Researcher: The target is UPF0102 protein KDC26_01270, from the Terrabacteria group.

Target sequence: MSDTRSVGKQAEDRAANYLLGLGYTLVTRRFKSSRGEIDLIALDGETLVFVEVKYRARGHERAAEAVGWTKQQRFHQAVKEYLAKADHPPMPSRYDLITLDEKSIRHEQDAFRPE

Starting antibody Fv, numbered sequentially along each chain: VH: DVQLQESGPSLVKPSQTLSLTCSVTGDSVRRFHWSWIRKFPGNRLEYMGFVYFSGDTNYNPSLKSRISITRDTSKNQYYLDLNSVTTEDTATYYCANDVRFYWGQGTLVTVSA VL: DIVLTQSPATLSVTPGNSVSLSCRASQSVSIELHWYQQKSHESPRLLIKYASHLESGIPSRFSGSGSGTDFTLSINSVETEDFGMYFCQQHYDNLKTFGGGTKLEIK

Modelled complex:
């Protein structure tokens, strides 16, 4: 039972390298809040990008199924906590999803919006 | 345009506290995290620590008993206090931002009796 | 602490020749390894971020490679303005350590 944490760390490293290849800058990995966590926080120019990373072990899971409503709520709460602590001046932000399997990476920009 | 500028004394006596200010323009000390780095004679660089956007800190263990990094968000400044200095603390001190790779121009602090 | 070992300590080169500088980490730092140039009386200048990503405004004769523990900075056709100190730094750990540096000097 090789655990999902080891695969998840490798997937996060691959996602980070992919974003760096696009010219993004890494801000923080695995930001934890009282109600959730954010896998990666990055900058795309002046835009803060909050990234969820999902490894698709069999390649059969759809992106929409990878991040359900409950997970999206917890992710959004973690983002709100990050932003409240940071007290940023107005700054564009978005939520991205990166899904990976052994051979490929799929990057969905602005994949879901908070309510 | 982001600028980081170090200020403080250029000469400090042994056993005193070295206190430096980093003034930041063009970005906010409330964003990301902000660090202090020093360069010794002989070109050795030492990462001293940083303060998070939350105000929490992370220090080099070799300095942990002597170092304090704080900020004043209303002045958009952050600070280094290094207690009980010796001549071995003589160095050029830089403020920096590790996310955006900003560096100040550096300020030489000499510790001598 | 993650120790970064740079070699050689000093590298003498005739302008026009190409060189490679080594940085080795005591444990994996993934791709979170950055290269700086520092000339006398100046702040460090970022050349390469994240092992291989050339910083905007840096000449294309500079390139970086590696991941994990072994990293290389390459300068193709060294120019007189390239002489100075070169440092690697890792951002993988909160204690963002530097290498000891390589001095690039004219032969």
């Amino acid at each position: 039972m090789s655990d999902t944490r080891s695969v998840g760390k490798q997937a996060e490293d691959r996602a980070a390298n992919y974003l760096l290849g696009l010219g993004y800058t890494l801000v923080t990995r695995r930001f934890k809040s009282s109600r959730g966590e954010i896998d990666l926080i990055a900058l795309d120019g002046e835009t803060l990008v909050f990234v969820e990373v999902k490894y698709r072990a069999r390649g059969h899971e759809r992106a929409a199924e990878a991040v359900g409503w409950t997970k999206q709520q917890r992710f959004h709460q973690a983002v709100k906590e990050y932003l409240a602590k940071a007290d940023h001046p107005p700054m564009p932000s978005r939520y991205d999803l990166i899904t990976l399997d052994e051979k490929s990476i799929r990057h969905e920009q602005d994949a879901f919006r908070p309510e | 345009d982001v600028q980081l500028q170090e200020s403080g004394p250029s000469l400090v006596k042994p056993s005193q506290t070295l206190s430096l200010t980093c003034s930041v323009t063009g970005d906010s000390v409330r964003r990301f995290h902000w660090s202090w780095i020093r360069k010794f004679p002989g070109n050795r660089l030492e990462y001293m620590g940083f303060v998070y956007f939350s105000g929490d800190t992370n220090y080099n263990p070799s300095l942990k008993s002597r170092i304090s990094i704080t900020r004043d968000t209303s002045k958009n400044q952050y600070y280094l206090d290094l207690n009980s200095v010796t001549t071995e603390d003589t160095a050029t001190y830089y403020c920096a931002n590790d996310v955006r790779f900003y560096w100040g121009q550096g300020t030489l602090v000499t510790v001598s009796a | 602490d993650i120790v970064l070992t740079q070699s050689p300590a000093t590298l003498s080169v005739t302008p026009g020749n190409s060189v490679s500088l080594s940085c080795r980490a005591s444990q994996s730092v993934s791709i979170e390894l950055h290269w700086y140039q520092q000339k006398s009386h100046e702040s460090p200048r970022l050349l390469i971020k994240y092992a291989s990503h050339l910083e905007s405004g840096i000449p294309s004769r500079f390139s970086g490679s590696g991941s994990g523990t072994d990293f290389t900075l390459s300068i193709n056709s060294v120019e007189t303005e390239d002489f100075g100190m070169y440092f690697c730094q890792q951002h993988y750990d909160n204690l963002k350590t530097f290498g000891g540096g390589t001095k690039l000097e004219i032969k």

Modeller: Every structure and every effect on binding here is a computational prediction, not a measurement.

Researcher: Quick check on heavy R30N in CDR-H1: predicted gain, loss or wash?

Modeller: A large gain, so it becomes the parent sequence. Heavy Arg30 rests against target Asp87, whereas the shorter, neutral Asn only grazes target Pro90. Heavy Tyr52 gains contact with target Tyr82, and heavy Phe53 with target Leu83, so the benefit may come from neighbouring packing.

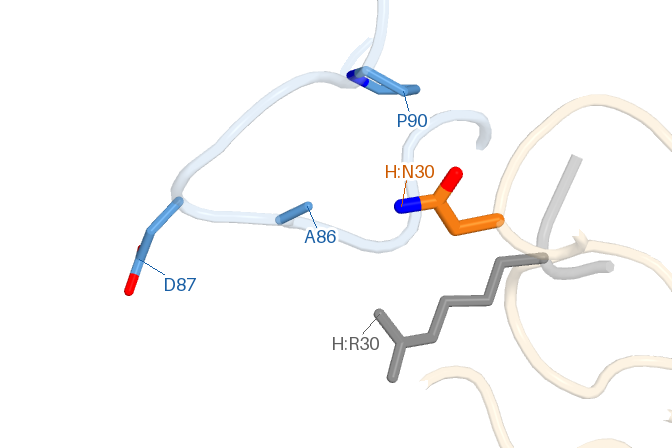
Heavy R30N near target Ala86, Asp87 and Pro90, with the old side chain gray, the new one orange and target residues blue. Throughout, dashed lines are the polar contacts of just the one model drawn; only those that persist from model to model count as bonds in the text.

Researcher: Are heavy R31F, F53W and R100Y together likely to reinforce the interaction?

Modeller: No, they likely leave it about as is, and are not kept. Heavy Arg31 and Arg100 give up salt bridges to target Glu46. The new Phe31, Trp53 and Tyr100 touch target Leu83, His88 and Leu43 respectively, while light Tyr50 loses its hydrogen bond to the target's Leu26 backbone. Aromatic packing may offset the losses, but the edits cannot be judged separately.

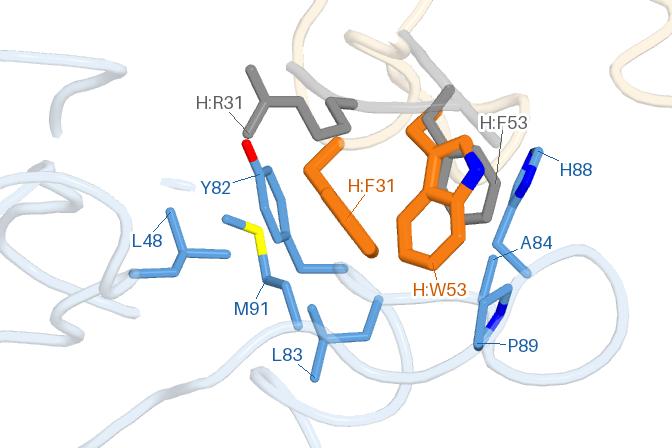
Heavy F53W and R31F near target Tyr82, Leu83, His88 and Met91.

Researcher: What does heavy H33Y do to predicted affinity?

Modeller: It reduces it sharply. Heavy His33 only brushes target Val27 and Thr28, and Tyr just brushes Val27. Elsewhere, packing on target Met91 and Leu83 disappears, as does light Tyr50's hydrogen bond. The larger ring may unsettle the surrounding loops.

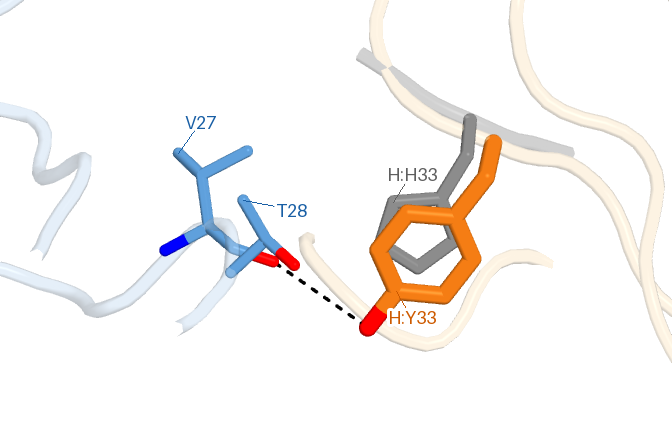
Heavy H33Y beside target Val27 and Thr28.

Researcher: Say whether light E32D in CDR-L1 is expected to hurt or help binding.

Modeller: Neither, so the parent sequence stays. Light Glu32 touches target Leu26 and pairs with target Arg29. The shorter Asp keeps the charge and pairs with target Arg29 and Arg30. The pose shifts, adding hydrogen bonds from light Ser30 but costing heavy-chain packing on target Met91 and Tyr82, plausibly an even trade.

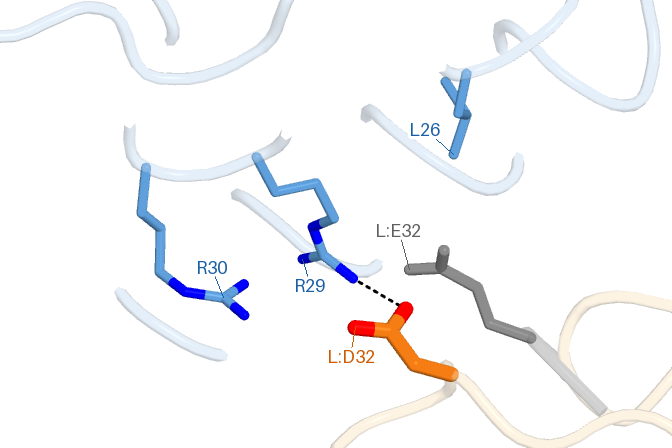
Light E32D with target Leu26, Arg29 and Arg30.

Researcher: How does the heavy F32Y variant compare with the parent sequence in predicted affinity?

Modeller: It falls short. Both rings lie against target Leu43 and Met91, so the contacts don't explain why. Perhaps the added hydroxyl is poorly accommodated on this hydrophobic patch.

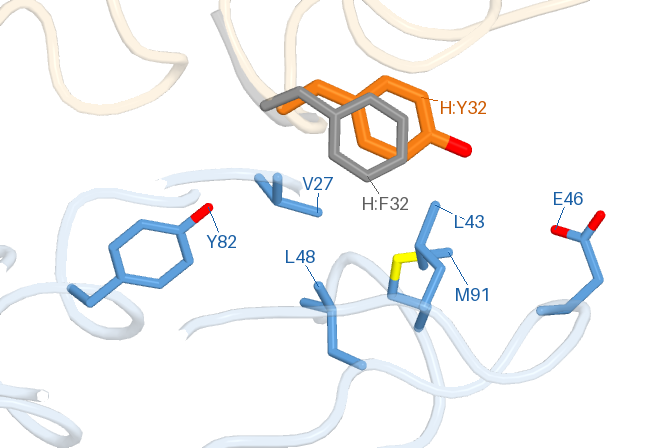
Heavy F32Y among target Val27, Leu43, Leu48 and Met91.

Researcher: Heavy S54Y in CDR-H2: predicted gain, loss or wash?

Modeller: Loss. Heavy Ser54 sits against target Ala84, while Tyr leans on target Lys85. Neighbouring heavy-chain aromatics lose target Tyr82, Leu83 and Met91, suggesting that bulk here disturbs their fit.

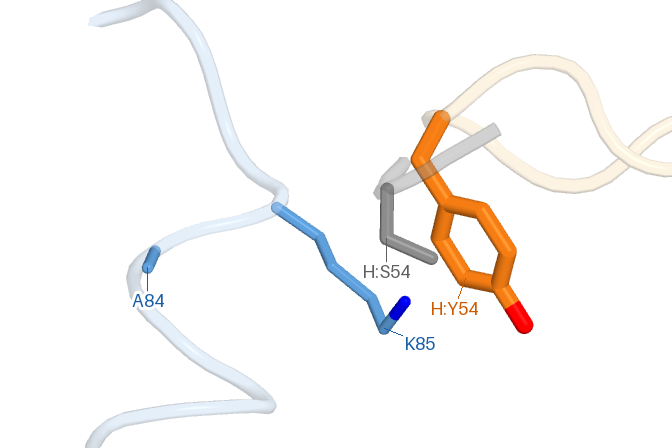
Heavy S54Y beside target Ala84 and Lys85.

Researcher: Is light Y50E in CDR-L2 likely to reinforce the interaction?

Modeller: No, it likely undermines it. Light Tyr50 covers target Leu20 and hydrogen-bonds to the target's Leu26 backbone. Glu keeps the Leu20 contact but loses the bond, and a charge probably suits this leucine surface poorly.

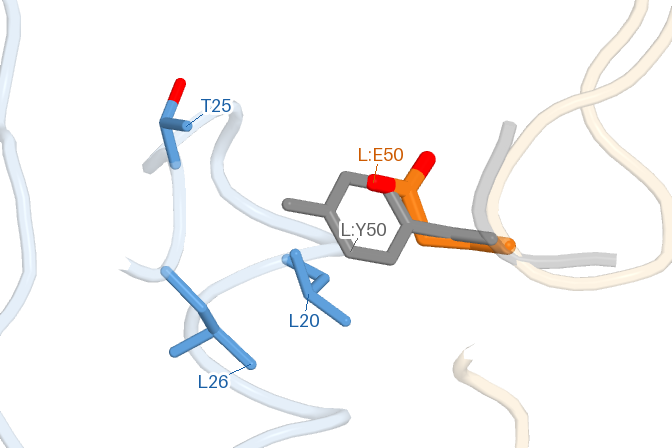
Light Y50E near target Leu20, Thr25 and Leu26.

Researcher: What does heavy Y52F do to predicted affinity?

Modeller: It reduces it. Heavy Tyr52 rests on target Tyr82, whereas Phe finds no stable contact, and heavy Phe53 moves from target Leu83 to Lys85. The hydroxyl may help position the ring in this pose.

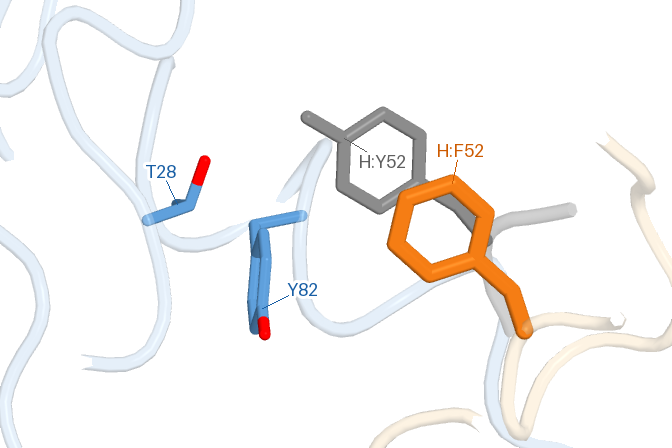
Heavy Y52F near target Thr28 and Tyr82.

Researcher: Say whether heavy N30R, Y52D and N58S together are expected to hurt or help binding.

Modeller: They help, and all enter the parent sequence. Restored heavy Arg30 lies along the target's Asp87 and His88 loop, hydrogen-bonding to the Asp87 backbone. Heavy Asp52 gives up target Tyr82, and heavy position 58 makes no lasting contact before or after. The pose shifts away from target Met91 and Leu83, and heavy framework Arg71 forms a salt bridge with target Asp87. No single edit can be credited, but heavy Arg30 is evidently compatible with a gain, and Tyr52 dispensable.

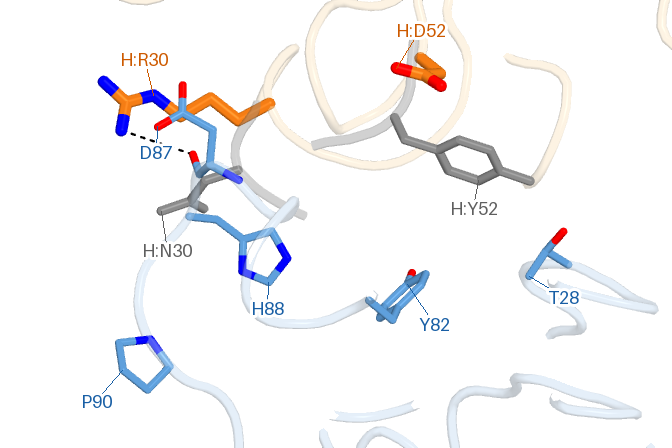
Heavy N30R and Y52D with target Tyr82, Asp87, His88 and Pro90.

Researcher: How does the light S30N variant compare with the parent sequence in predicted affinity?

Modeller: It falls short. Light Ser30 hydrogen-bonds to target Asp13 and Arg29. Asn instead bonds to the target's Asp13 backbone and Asn17. Light Ile31 slides along that helix and heavy Arg71 loses its salt bridge, so the larger side chain may displace the whole binder.

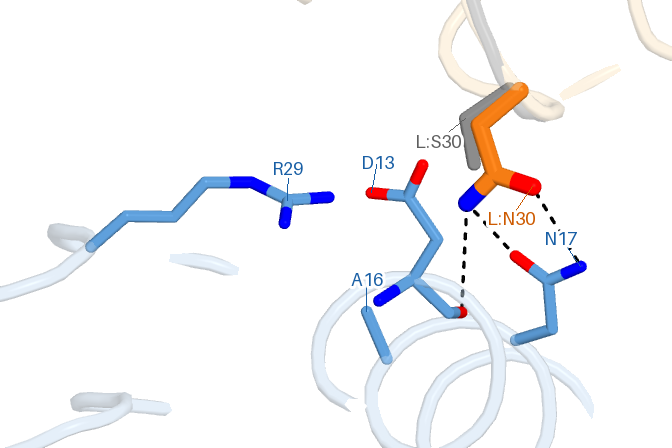
Light S30N with target Asp13, Asn17 and Arg29, the old binder superimposed on the new pose.

Researcher: Heavy D56S: predicted gain, loss or wash?

Modeller: A wash, and not kept. Heavy Asp56 only skims target Lys85, and Ser makes no consistent contact. This peripheral charge seems to contribute little.

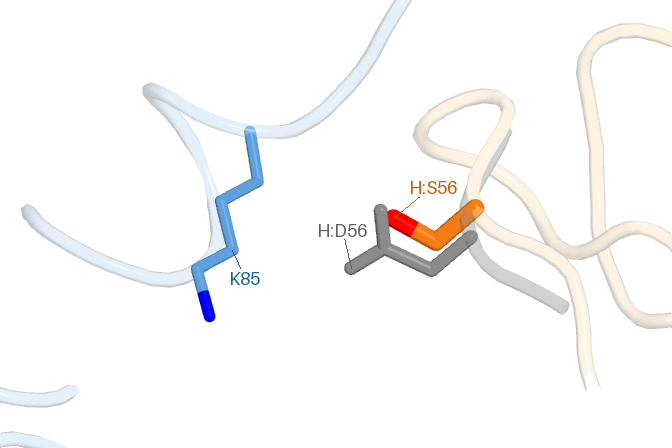
Heavy D56S near target Lys85.

Researcher: Is heavy R30Y likely to reinforce the interaction?

Modeller: No, it likely leaves it as is, so Arg stays. Tyr loses the backbone hydrogen bond but still lies against target Asp87 and His88. Neither that bond nor the positive charge appears essential.

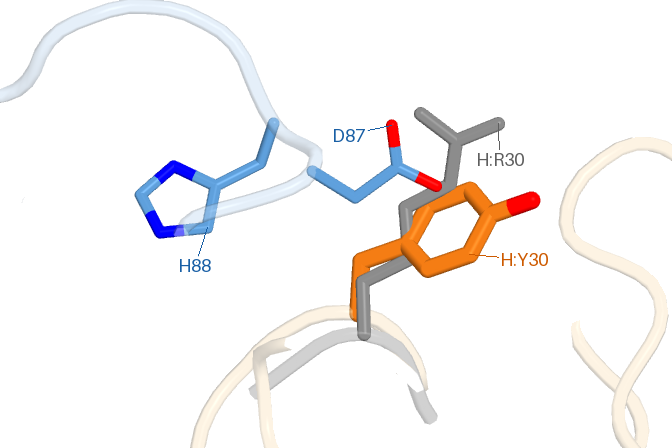
Heavy R30Y against target Asp87 and His88.

Researcher: What does light E32Q do to predicted affinity?

Modeller: It reduces it sharply. Light Glu32 forms salt bridges with target Arg29 and Arg30, while Gln hardly reaches Arg29. Light Ser30 also loses target Arg29, and light Ile31 loses target Asp13. Gln is similar in size but neutral, which points to charge as the anchor.

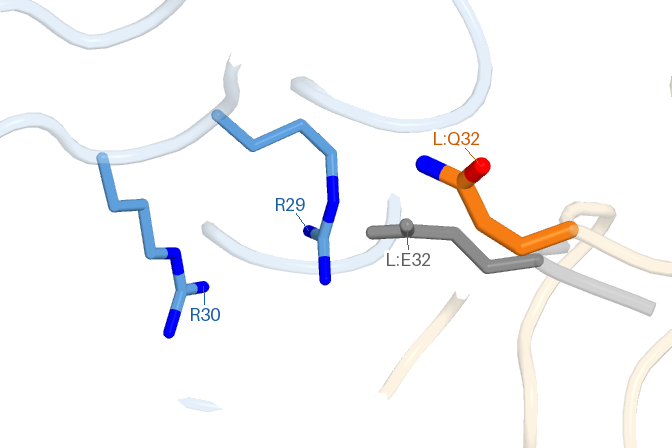
Light E32Q facing target Arg29 and Arg30.

Researcher: Say whether light Y50F is expected to hurt or help binding.

Modeller: It hurts. Both rings cover target Leu20 and Leu26, so the contacts offer no explanation. Alongside the Glu result, this suggests that both ring and hydroxyl matter.

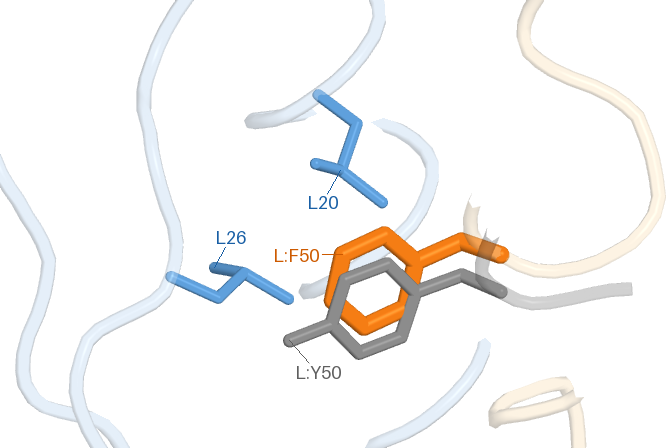
Light Y50F against target Leu20 and Leu26.

Researcher: How does light E32D compare with the current parent sequence in predicted affinity?

Modeller: It outperforms it and is kept. Asp retains the salt bridge to target Arg29 but not Arg30, and light Ser30 loses its bond to target Arg29. Those losses don't explain a gain, though a shorter acid may fit this pose better. The same edit made no difference earlier, so its value appears to depend on the heavy-chain background.

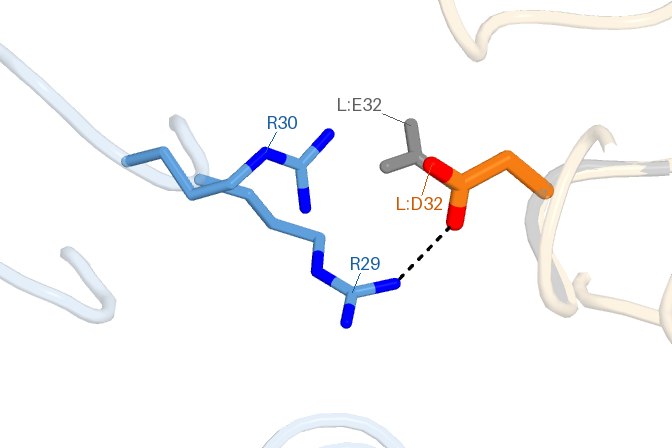
Light E32D beside target Arg29 and Arg30.

Researcher: Which design is best overall?

Modeller: This one, carrying heavy Y52D and N58S plus light E32D. It is predicted to bind far better than the start, with a confidently modelled interface.

Final sequence: VH: DVQLQESGPSLVKPSQTLSLTCSVTGDSVRRFHWSWIRKFPGNRLEYMGFVDFSGDTSYNPSLKSRISITRDTSKNQYYLDLNSVTTEDTATYYCANDVRFYWGQGTLVTVSA VL: DIVLTQSPATLSVTPGNSVSLSCRASQSVSIDLHWYQQKSHESPRLLIKYASHLESGIPSRFSGSGSGTDFTLSINSVETEDFGMYFCQQHYDNLKTFGGGTKLEIK

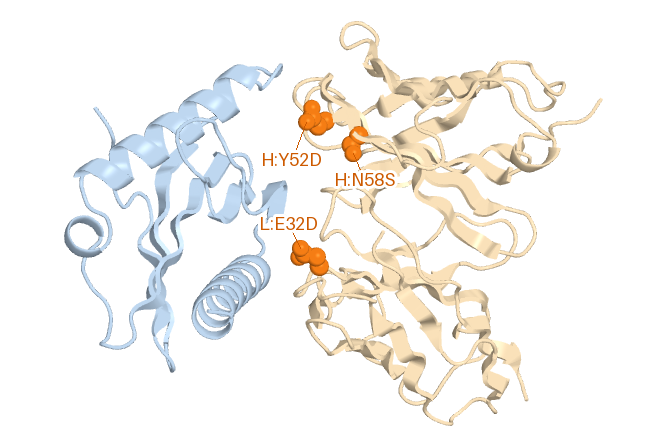
The final complex, with the target pale blue, the binder pale orange and side chains differing from the start as orange spheres.

Researcher: What does this target want from a binder?

Modeller: The predictions favor an acid at light 32 facing target Arg29, with Asp preferred in the final background. They also favor Tyr at light 50 over target Leu20 and Leu26, a small Ser at light 30 by target Asp13, and Phe at heavy 32 on the target's Val27 and Leu43 strand surface.

In the final model, heavy Phe53 covers target Tyr82, Lys85 and Ala86, while heavy Arg31 and Arg71 pair with target Glu46 and Asp87, though none was edited alone. Heavy 30 accepts Arg or Tyr against the target's Asp87 loop, and heavy 56 tolerates losing its charge.

The predictions argue against neutralizing light 32, swapping light Tyr50 for Glu or Phe, enlarging light Ser30, or placing Tyr at heavy 32, 33 or 54.